# Editing a minibinder against the lipoprotein LolB

The starting design was a helical minibinder of 79 residues, modelled against the strands and loops of the outer-membrane lipoprotein LolB from Comamonadaceae.

Target sequence: MSAPLHHARRAVLLAGVLALSACALPPRTVQDADQGMWSGRLALQVEGEQAQSFSASFELRGSPERGELSLFTPLGATAAQLRWEPGTAWLRADGRERRYASIEDLSADATGTPLPLAALFDWLAGRAADVPGWQADLSRVADGRISARRSMPLPTAELRIVFAP

Starting binder: MSEKYREFAKRFFEEMEEVDAKDLDEARKELRKEAVKLFKKITGEELSEDETIEIFDKIVEDYLLDALGFRRILRRGRR

This is the structural model for those sequences.
């Protein structure tokens, strides 16, 4: 369990929630999208005959061109890690690694409900994104909540995110 | 017994979702003890905290990888 337990990043997020009006620490709007860093929880529910769901903590860093997404079990174990940069992307989980030329190639090879990674940066910043097959509800982003639904391709899926705005 | 293990994991996961995210790190030690109690209640087996959490983490990871479509690509060529 080497998740960033008690690290300043978690403390900053918790302190921000507890302080209620500590909006000056650190101003996320002046840290441009290339240096984005978000954390919170996400839940994915895939509908169908064998419906599946999970919830995980996440850390998302960087930008659509160069970034990292880490997913953790509720007790802080790393469950999956995605990293991408120009010319390469990789997925690491279950003691295995797969490499691709791009995050788009990785997403195309994944046949389930891949997270819409590029759009997450827009949605977390409160911006709409045109993502084929997905529709996002950003009306609660100021409350740290995003809801998105994928209607195509089947099966349908719902993604809910809770984060510190 | 994997069905009861999955039931354990789902119920423990639901308990953890009721904990505020800000409290999760502080509650972690007690949650590990609750996992052992819940595992015994559901399965009839008594395991150590480490063994119980390993089972939980693996089941959660499998669900995550299945839902995101990563399990198939990570297991390609496994046979």
């Amino acid at each position: 369990m080497s998740a960033p337990l008690h690290h300043a990043r978690r403390a900053v997020l918790l302190a921000g929630v507890l302080a209620l009006s500590a909006c000056a620490l650190p101003p996320r709007t002046v840290q441009d999208a290339d240096q984005g860093m978000w954390s919170g929880r996400l839940a994915l529910q895939v509908e169908g005959e064998q419906a599946q769901s999970f919830s995980a903590s996440f850390e998302l860093r960087g930008s659509p061109e160069r970034g990292e997404l880490s997913l953790f079990t509720p007790l802080g174990a790393t469950a999956a890690q995605l990293r991408w940069e120009p010319g390469t992307a990789w997925l690491r989980a279950d003691g295995r690694e797969r490499r691709y030329a791009s995050i788009e190639d990785l997403s195309a090879d994944a046949t389930g409900t891949p997270l819409p990674l590029a759009a997450l940066f827009d949605w977390l910043a409160g911006r709409a994104a045109d993502v084929p097959g997905w529709q996002a509800d950003l009306s609660r982003v100021a409350d740290g909540r995003i809801s998105a639904r994928r209607s195509m391709p089947l099966p349908t899926a719902e993604l809910r995110i809770v984060f510190a705005p | 017994m994997s069905e009861k293990y999955r039931e354990f994991a789902k119920r423990f996961f639901e308990e953890m979702e009721e904990v505020d995210a800000k409290d999760l790190d502080e509650a972690r030690k007690e949650l590990r003890k609750e996992a052992v109690k819940l595992f015994k209640k559901i399965t009839g087996e008594e395991l150590s905290e480490d063994e119980t959490i390993e089972i939980f983490d693996k089941i959660v990871e499998d669900y995550l990888l299945d839902a995101l479509g990563f399990r198939r690509i990570l297991r390609r060529g496994r046979r």

The binder's first three helices gathered around the target loop bearing Pro74 and Leu75. Helix 3 continued across target Phe54, while helix 4 lay against Leu91 and Asp109. All structures and outcomes here were computed, so they describe predicted binding rather than measurements.

## Variant 1: L74V

With L74V in helix 4, the variant ranked worse than the starting design, which remained the current lead. Leucine had reached target Leu91, Ala93 and Arg96. The shorter valine lost Arg96 and the binder shifted, suggesting that leucine's reach helped to seat this helix.

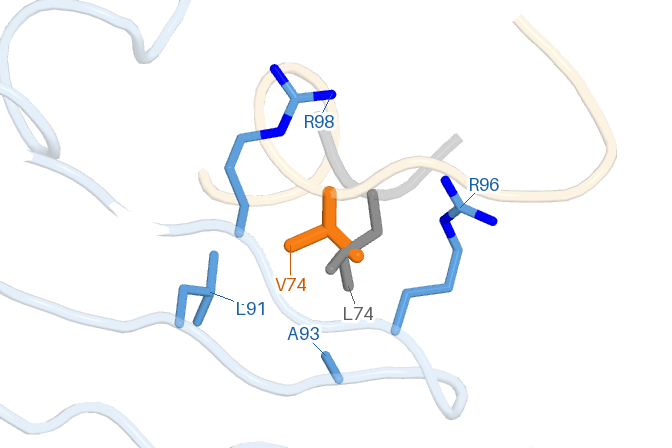
L74V beside target Leu91, Ala93, Arg96 and Arg98, with the old side chain gray, the new one orange and target residues blue. Dashes in these pictures mark polar contacts in a single prediction; only those that persist from model to model count as bonds in the text.

## Variant 2: M16Q and D25L

Together, M16Q and D25L left the ranking essentially unchanged, and neither was kept. In helix 1, Met16 had rested against target Pro74 and Leu75; glutamine instead hydrogen-bonded to Ser55 in a shifted pose, perhaps an even trade. Position 25, in helix 2, made no lasting contact either way.

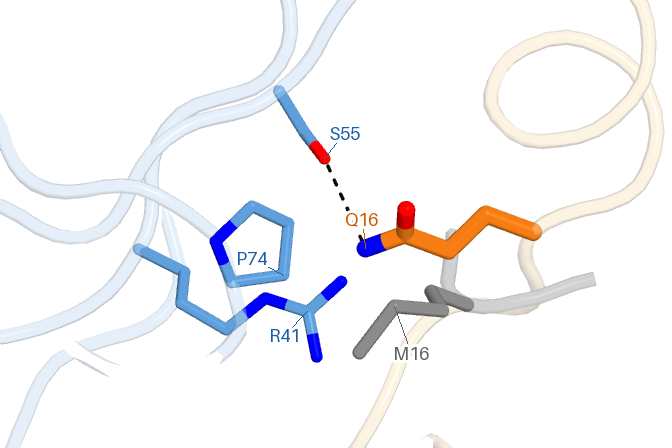
M16Q near target Arg41, Ser55 and Pro74, with the old binder superimposed on the new pose.

## Variant 3: A67L and L68P

A67L and L68P, both in helix 3, made the modelled interface deteriorate sharply and were discarded. Both original residues had touched target Phe54, with Ala67 also bonding to the Thr113 backbone and Leu68 meeting Leu115. The variant could not be placed reliably. Proline may have disrupted the helix, but the two edits were not separated.

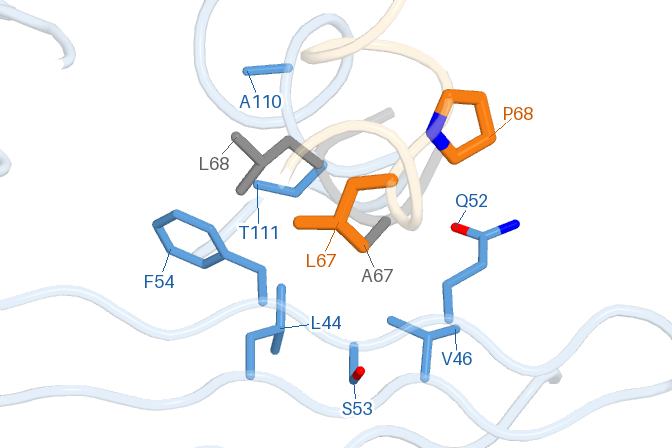
A67L and L68P with target Leu44, Val46, Gln52, Ser53, Phe54, Ala110 and Thr111.

## Variant 4: I73W

The helix 4 edit I73W was computed to be unfavorable and was dropped. Tryptophan preserved isoleucine's contacts with target Leu91, Arg98 and Asp109, and added a hydrogen bond to the Asp109 backbone. These contacts did not explain the decline.

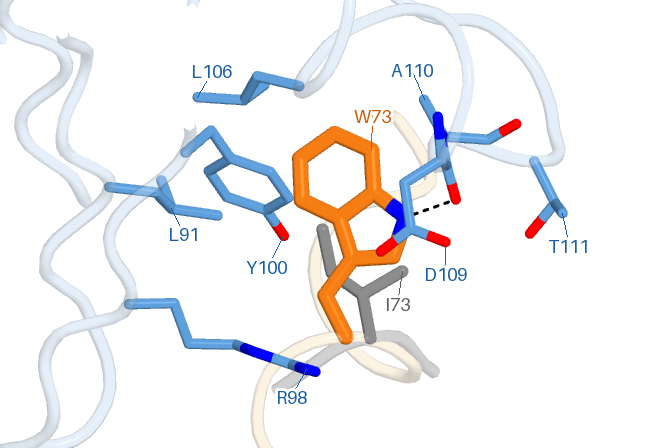
I73W among target residues including Leu91, Arg98, Tyr100 and Asp109.

## Variant 5: F13M

F13M in helix 1 ranked better and became the current lead. Phenylalanine had lain against target Ser55 and Pro74, whereas methionine met Phe54. Its flexible, nonpolar chain may have fitted this strand more comfortably. Elsewhere, binder Leu68 gained contact with target Pro114 and replaced Ala67 as a hydrogen-bond partner of target Thr113.

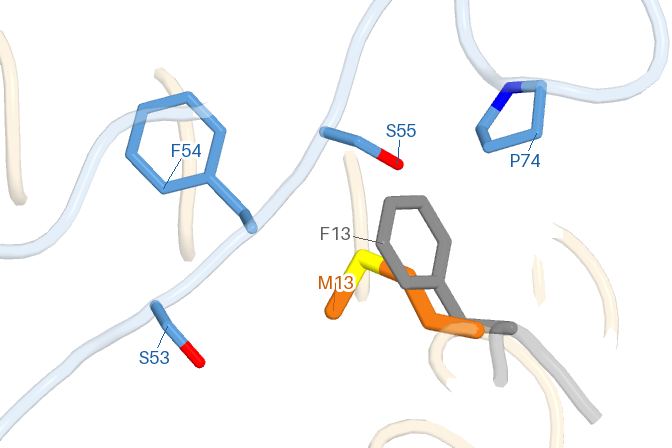
F13M beside target Ser53, Phe54, Ser55 and Pro74.

## Variant 6: D20E and L64I

With D20E and L64I, the modelled interface improved, and both were carried forward. In a binder loop, Glu20 grazed target Arg41, where aspartate had lacked a steady partner. In helix 3, Ile64 kept leucine's contacts with target Phe54 and Ala56 but lost Leu71. Binder Met13 and Glu17 also engaged target Ser55, so a subtle resettling may have helped, although neither edit could be credited alone.

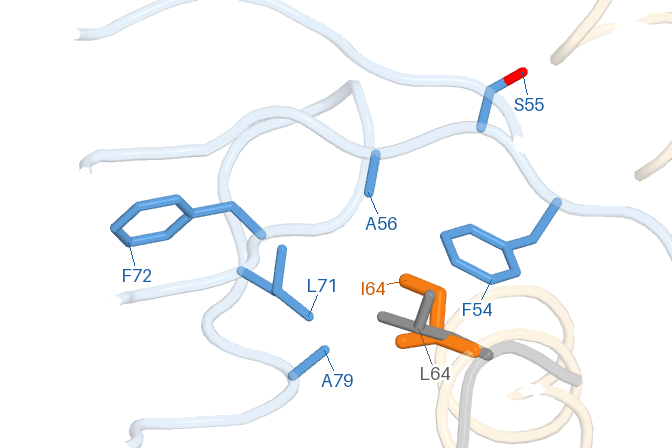
L64I with target Phe54, Ser55, Ala56, Leu71, Phe72 and Ala79.

## Variant 7: D57N

D57N ranked level with the current lead and was not adopted. Like aspartate, asparagine at this helix 3 position hydrogen-bonded to target Thr73 and touched Ala77. The negative charge therefore appeared dispensable.

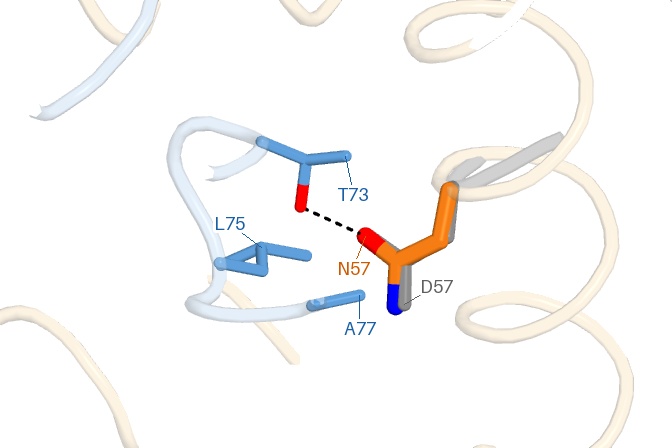
D57N near target Thr73, Leu75 and Ala77.

## Variant 8: K22L

The loop edit K22L was computed to be neutral, so the current lead stood. Neither lysine nor leucine held a consistent contact with the target, which probably explained why such different side chains were tolerated.

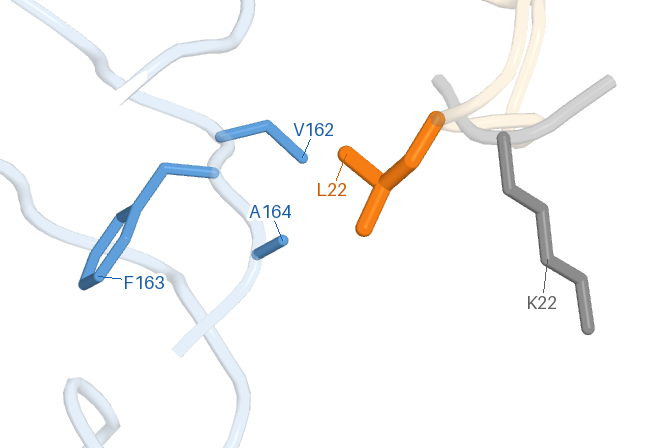
K22L with target Val162, Phe163 and Ala164.

## Variant 9: E17N

E17N in helix 1 made no appreciable difference to the ranking and was set aside. Glutamate had both pressed against target Ser55 and hydrogen-bonded to it. The shorter, uncharged asparagine retained the bond, which apparently sufficed.

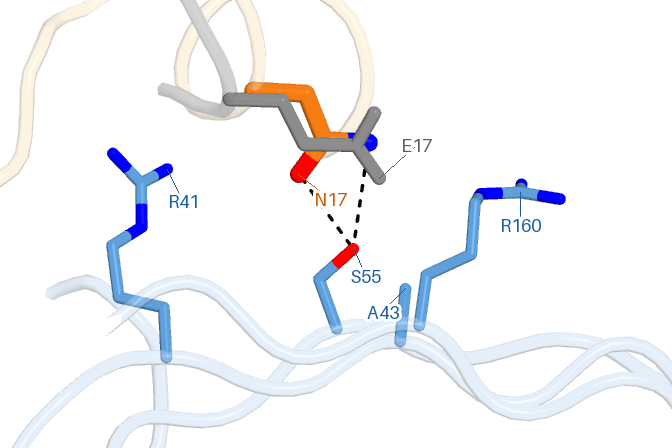
E17N beside target Arg41, Ala43, Ser55 and Arg160.

## Variant 10: F56V and A67Y

Combining F56V and A67Y in helix 3 gave a variant that ranked worse and was not kept. Phe56 had covered target Pro74 and Leu75, but valine only brushed Leu75. Tyr67 added target Leu44, Val46 and Ser53 to alanine's contacts while losing the backbone bond to Thr113. Either the thinner packing on the loop or the bulk of tyrosine could have been responsible.

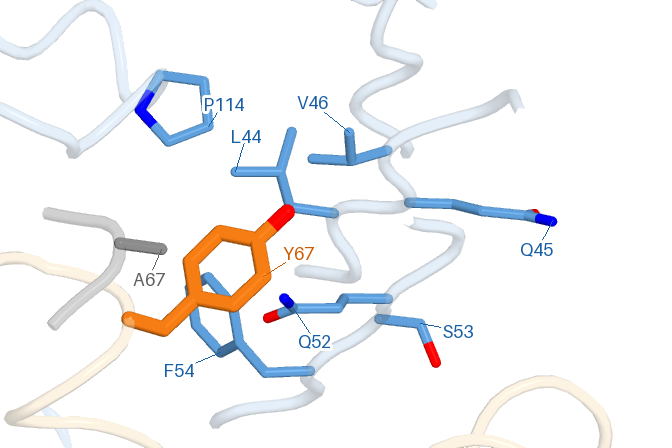
A67Y among target residues including Leu44, Val46, Gln52, Ser53 and Phe54.

## Variant 11: L68D

L68D was computed to be strongly unfavorable, and leucine stayed. From helix 3, it had nestled against target Phe54 and Leu115; aspartate left both and merely skimmed Leu71, Ala110 and Thr111. A carboxylate is costly to remove from water, making it a likely mismatch for this hydrophobic patch.

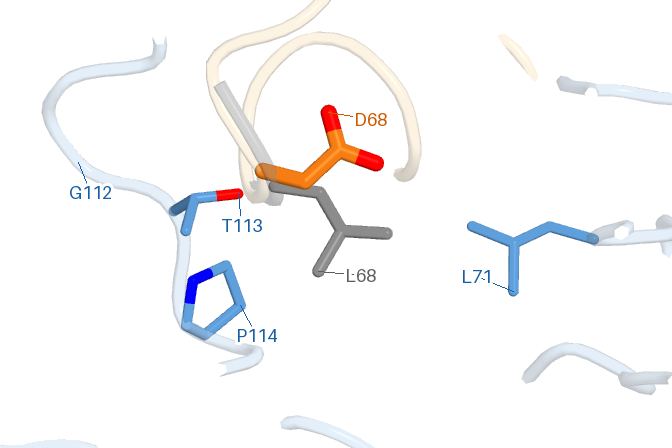
L68D near target Leu71, Gly112, Thr113 and Pro114, with the old binder superimposed on the new pose.

## Variant 12: L65V

After L65V, also in helix 3, the modelled interface deteriorated, so the current lead was retained. Leucine had sat against target Ala93, which valine scarcely reached. Since alanine projects so little, its partner probably needed the extra length.

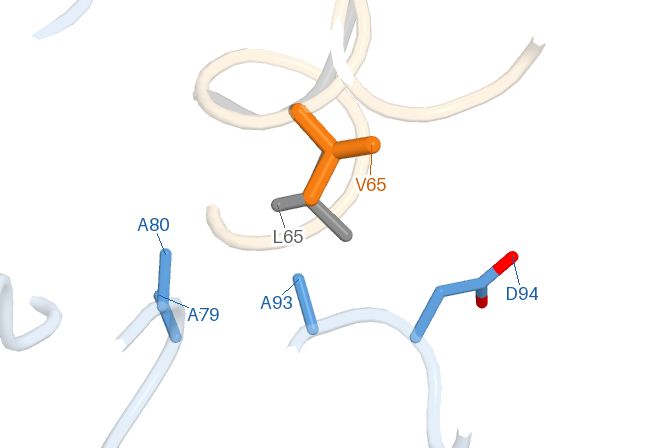
L65V beside target Ala79, Ala80, Ala93 and Asp94.

## Variant 13: R28Q and L74W

The pair R28Q and L74W ranked worse and was discarded. In helix 2, Arg28 had hydrogen-bonded to the backbone of target Leu75, whereas glutamine made only glancing contact. Trp74 kept leucine's partners and added target Asp94, but neighboring binder Ile73 lost target Leu91. The missing bond or crowding by tryptophan might each have contributed.

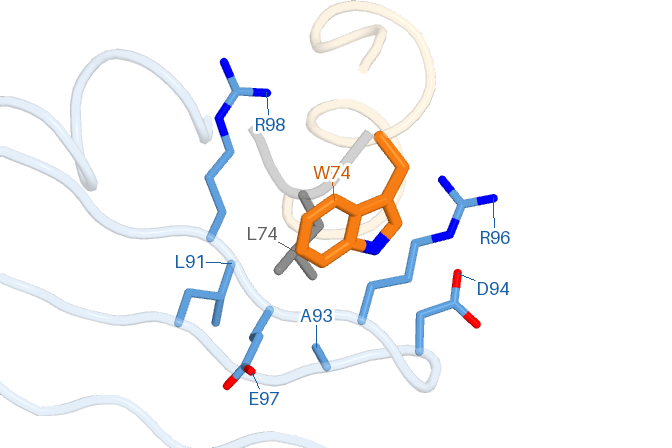
L74W with target Leu91, Ala93, Asp94, Arg96, Glu97 and Arg98.

## Variant 14: M16F

M16F improved the modelled interface and joined the current lead. Phenylalanine kept methionine's contact with target Pro74 and its backbone hydrogen bond to Arg41. It gave up Leu75 but spread across Arg41, Ser55 and Ala56, plausibly bridging strands and loop with its broad ring. Binder Arg28 and Arg32 also gained hydrogen bonds to target Ser57 and the Leu75 backbone, respectively.

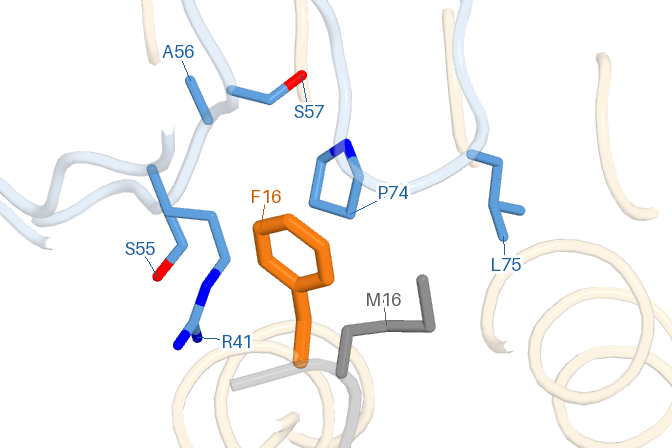
M16F among target Arg41, Ser55, Ala56, Ser57, Pro74 and Leu75.

## Variant 15: E61H

With E61H in helix 3, the ranking held roughly steady, and the edit was not retained. Histidine preserved glutamate's contact with target Ala79 and added hydrogen bonds to that residue's backbone and to Asp94. Losses elsewhere, involving target Arg41 and Arg98, may have offset these gains.

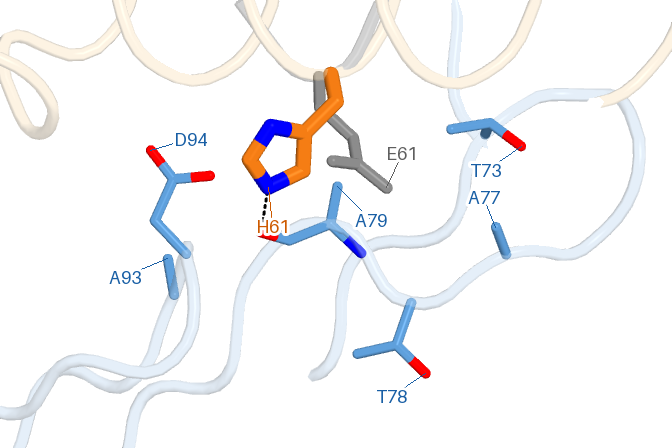
E61H near target Thr73, Ala77, Thr78, Ala79, Ala93 and Asp94.

## The final design: F13M, M16F, D20E and L64I

Variant 14 was the best overall. It carried these four edits, ranked far better than the start and had a confidently predicted interface.

Final binder: MSEKYREFAKRFMEEFEEVEAKDLDEARKELRKEAVKLFKKITGEELSEDETIEIFDKIVEDYILDALGFRRILRRGRR

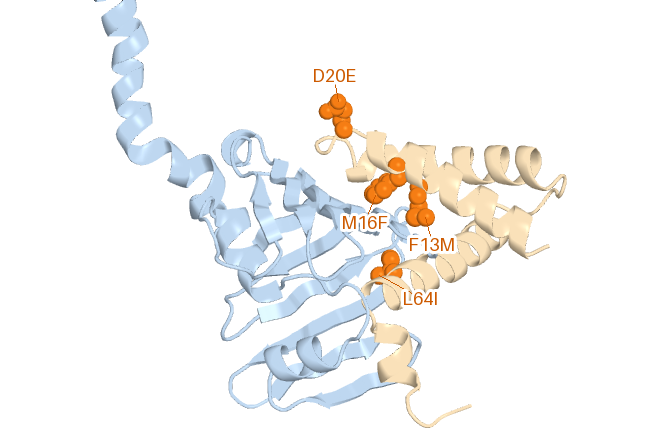
The final complex, with the target pale blue, the binder pale orange and side chains that differ from the start as orange spheres.

## What LolB wants from a binder

The predictions favored a nonpolar center, with binder Met13, Ile64, Ala67 and especially Leu68 around target Phe54. Beside it, they favored an aromatic ring at binder position 16 and the reach of leucine at 65 and 74, near target Ala93. Binder Phe56 and Arg28 on the Pro74–Leu75 loop, and the small Ala67, seemed worth preserving, although each was changed only in a pair.

Binder positions 17 and 57 accepted a neutral amide that kept their hydrogen bonds to target Ser55 and Thr73. The predictions argued against aspartate, and probably proline, at binder position 68, against valine at 65 or 74, and against tryptophan at 73. Added bulk or extra hydrogen bonds did not reliably improve predicted binding.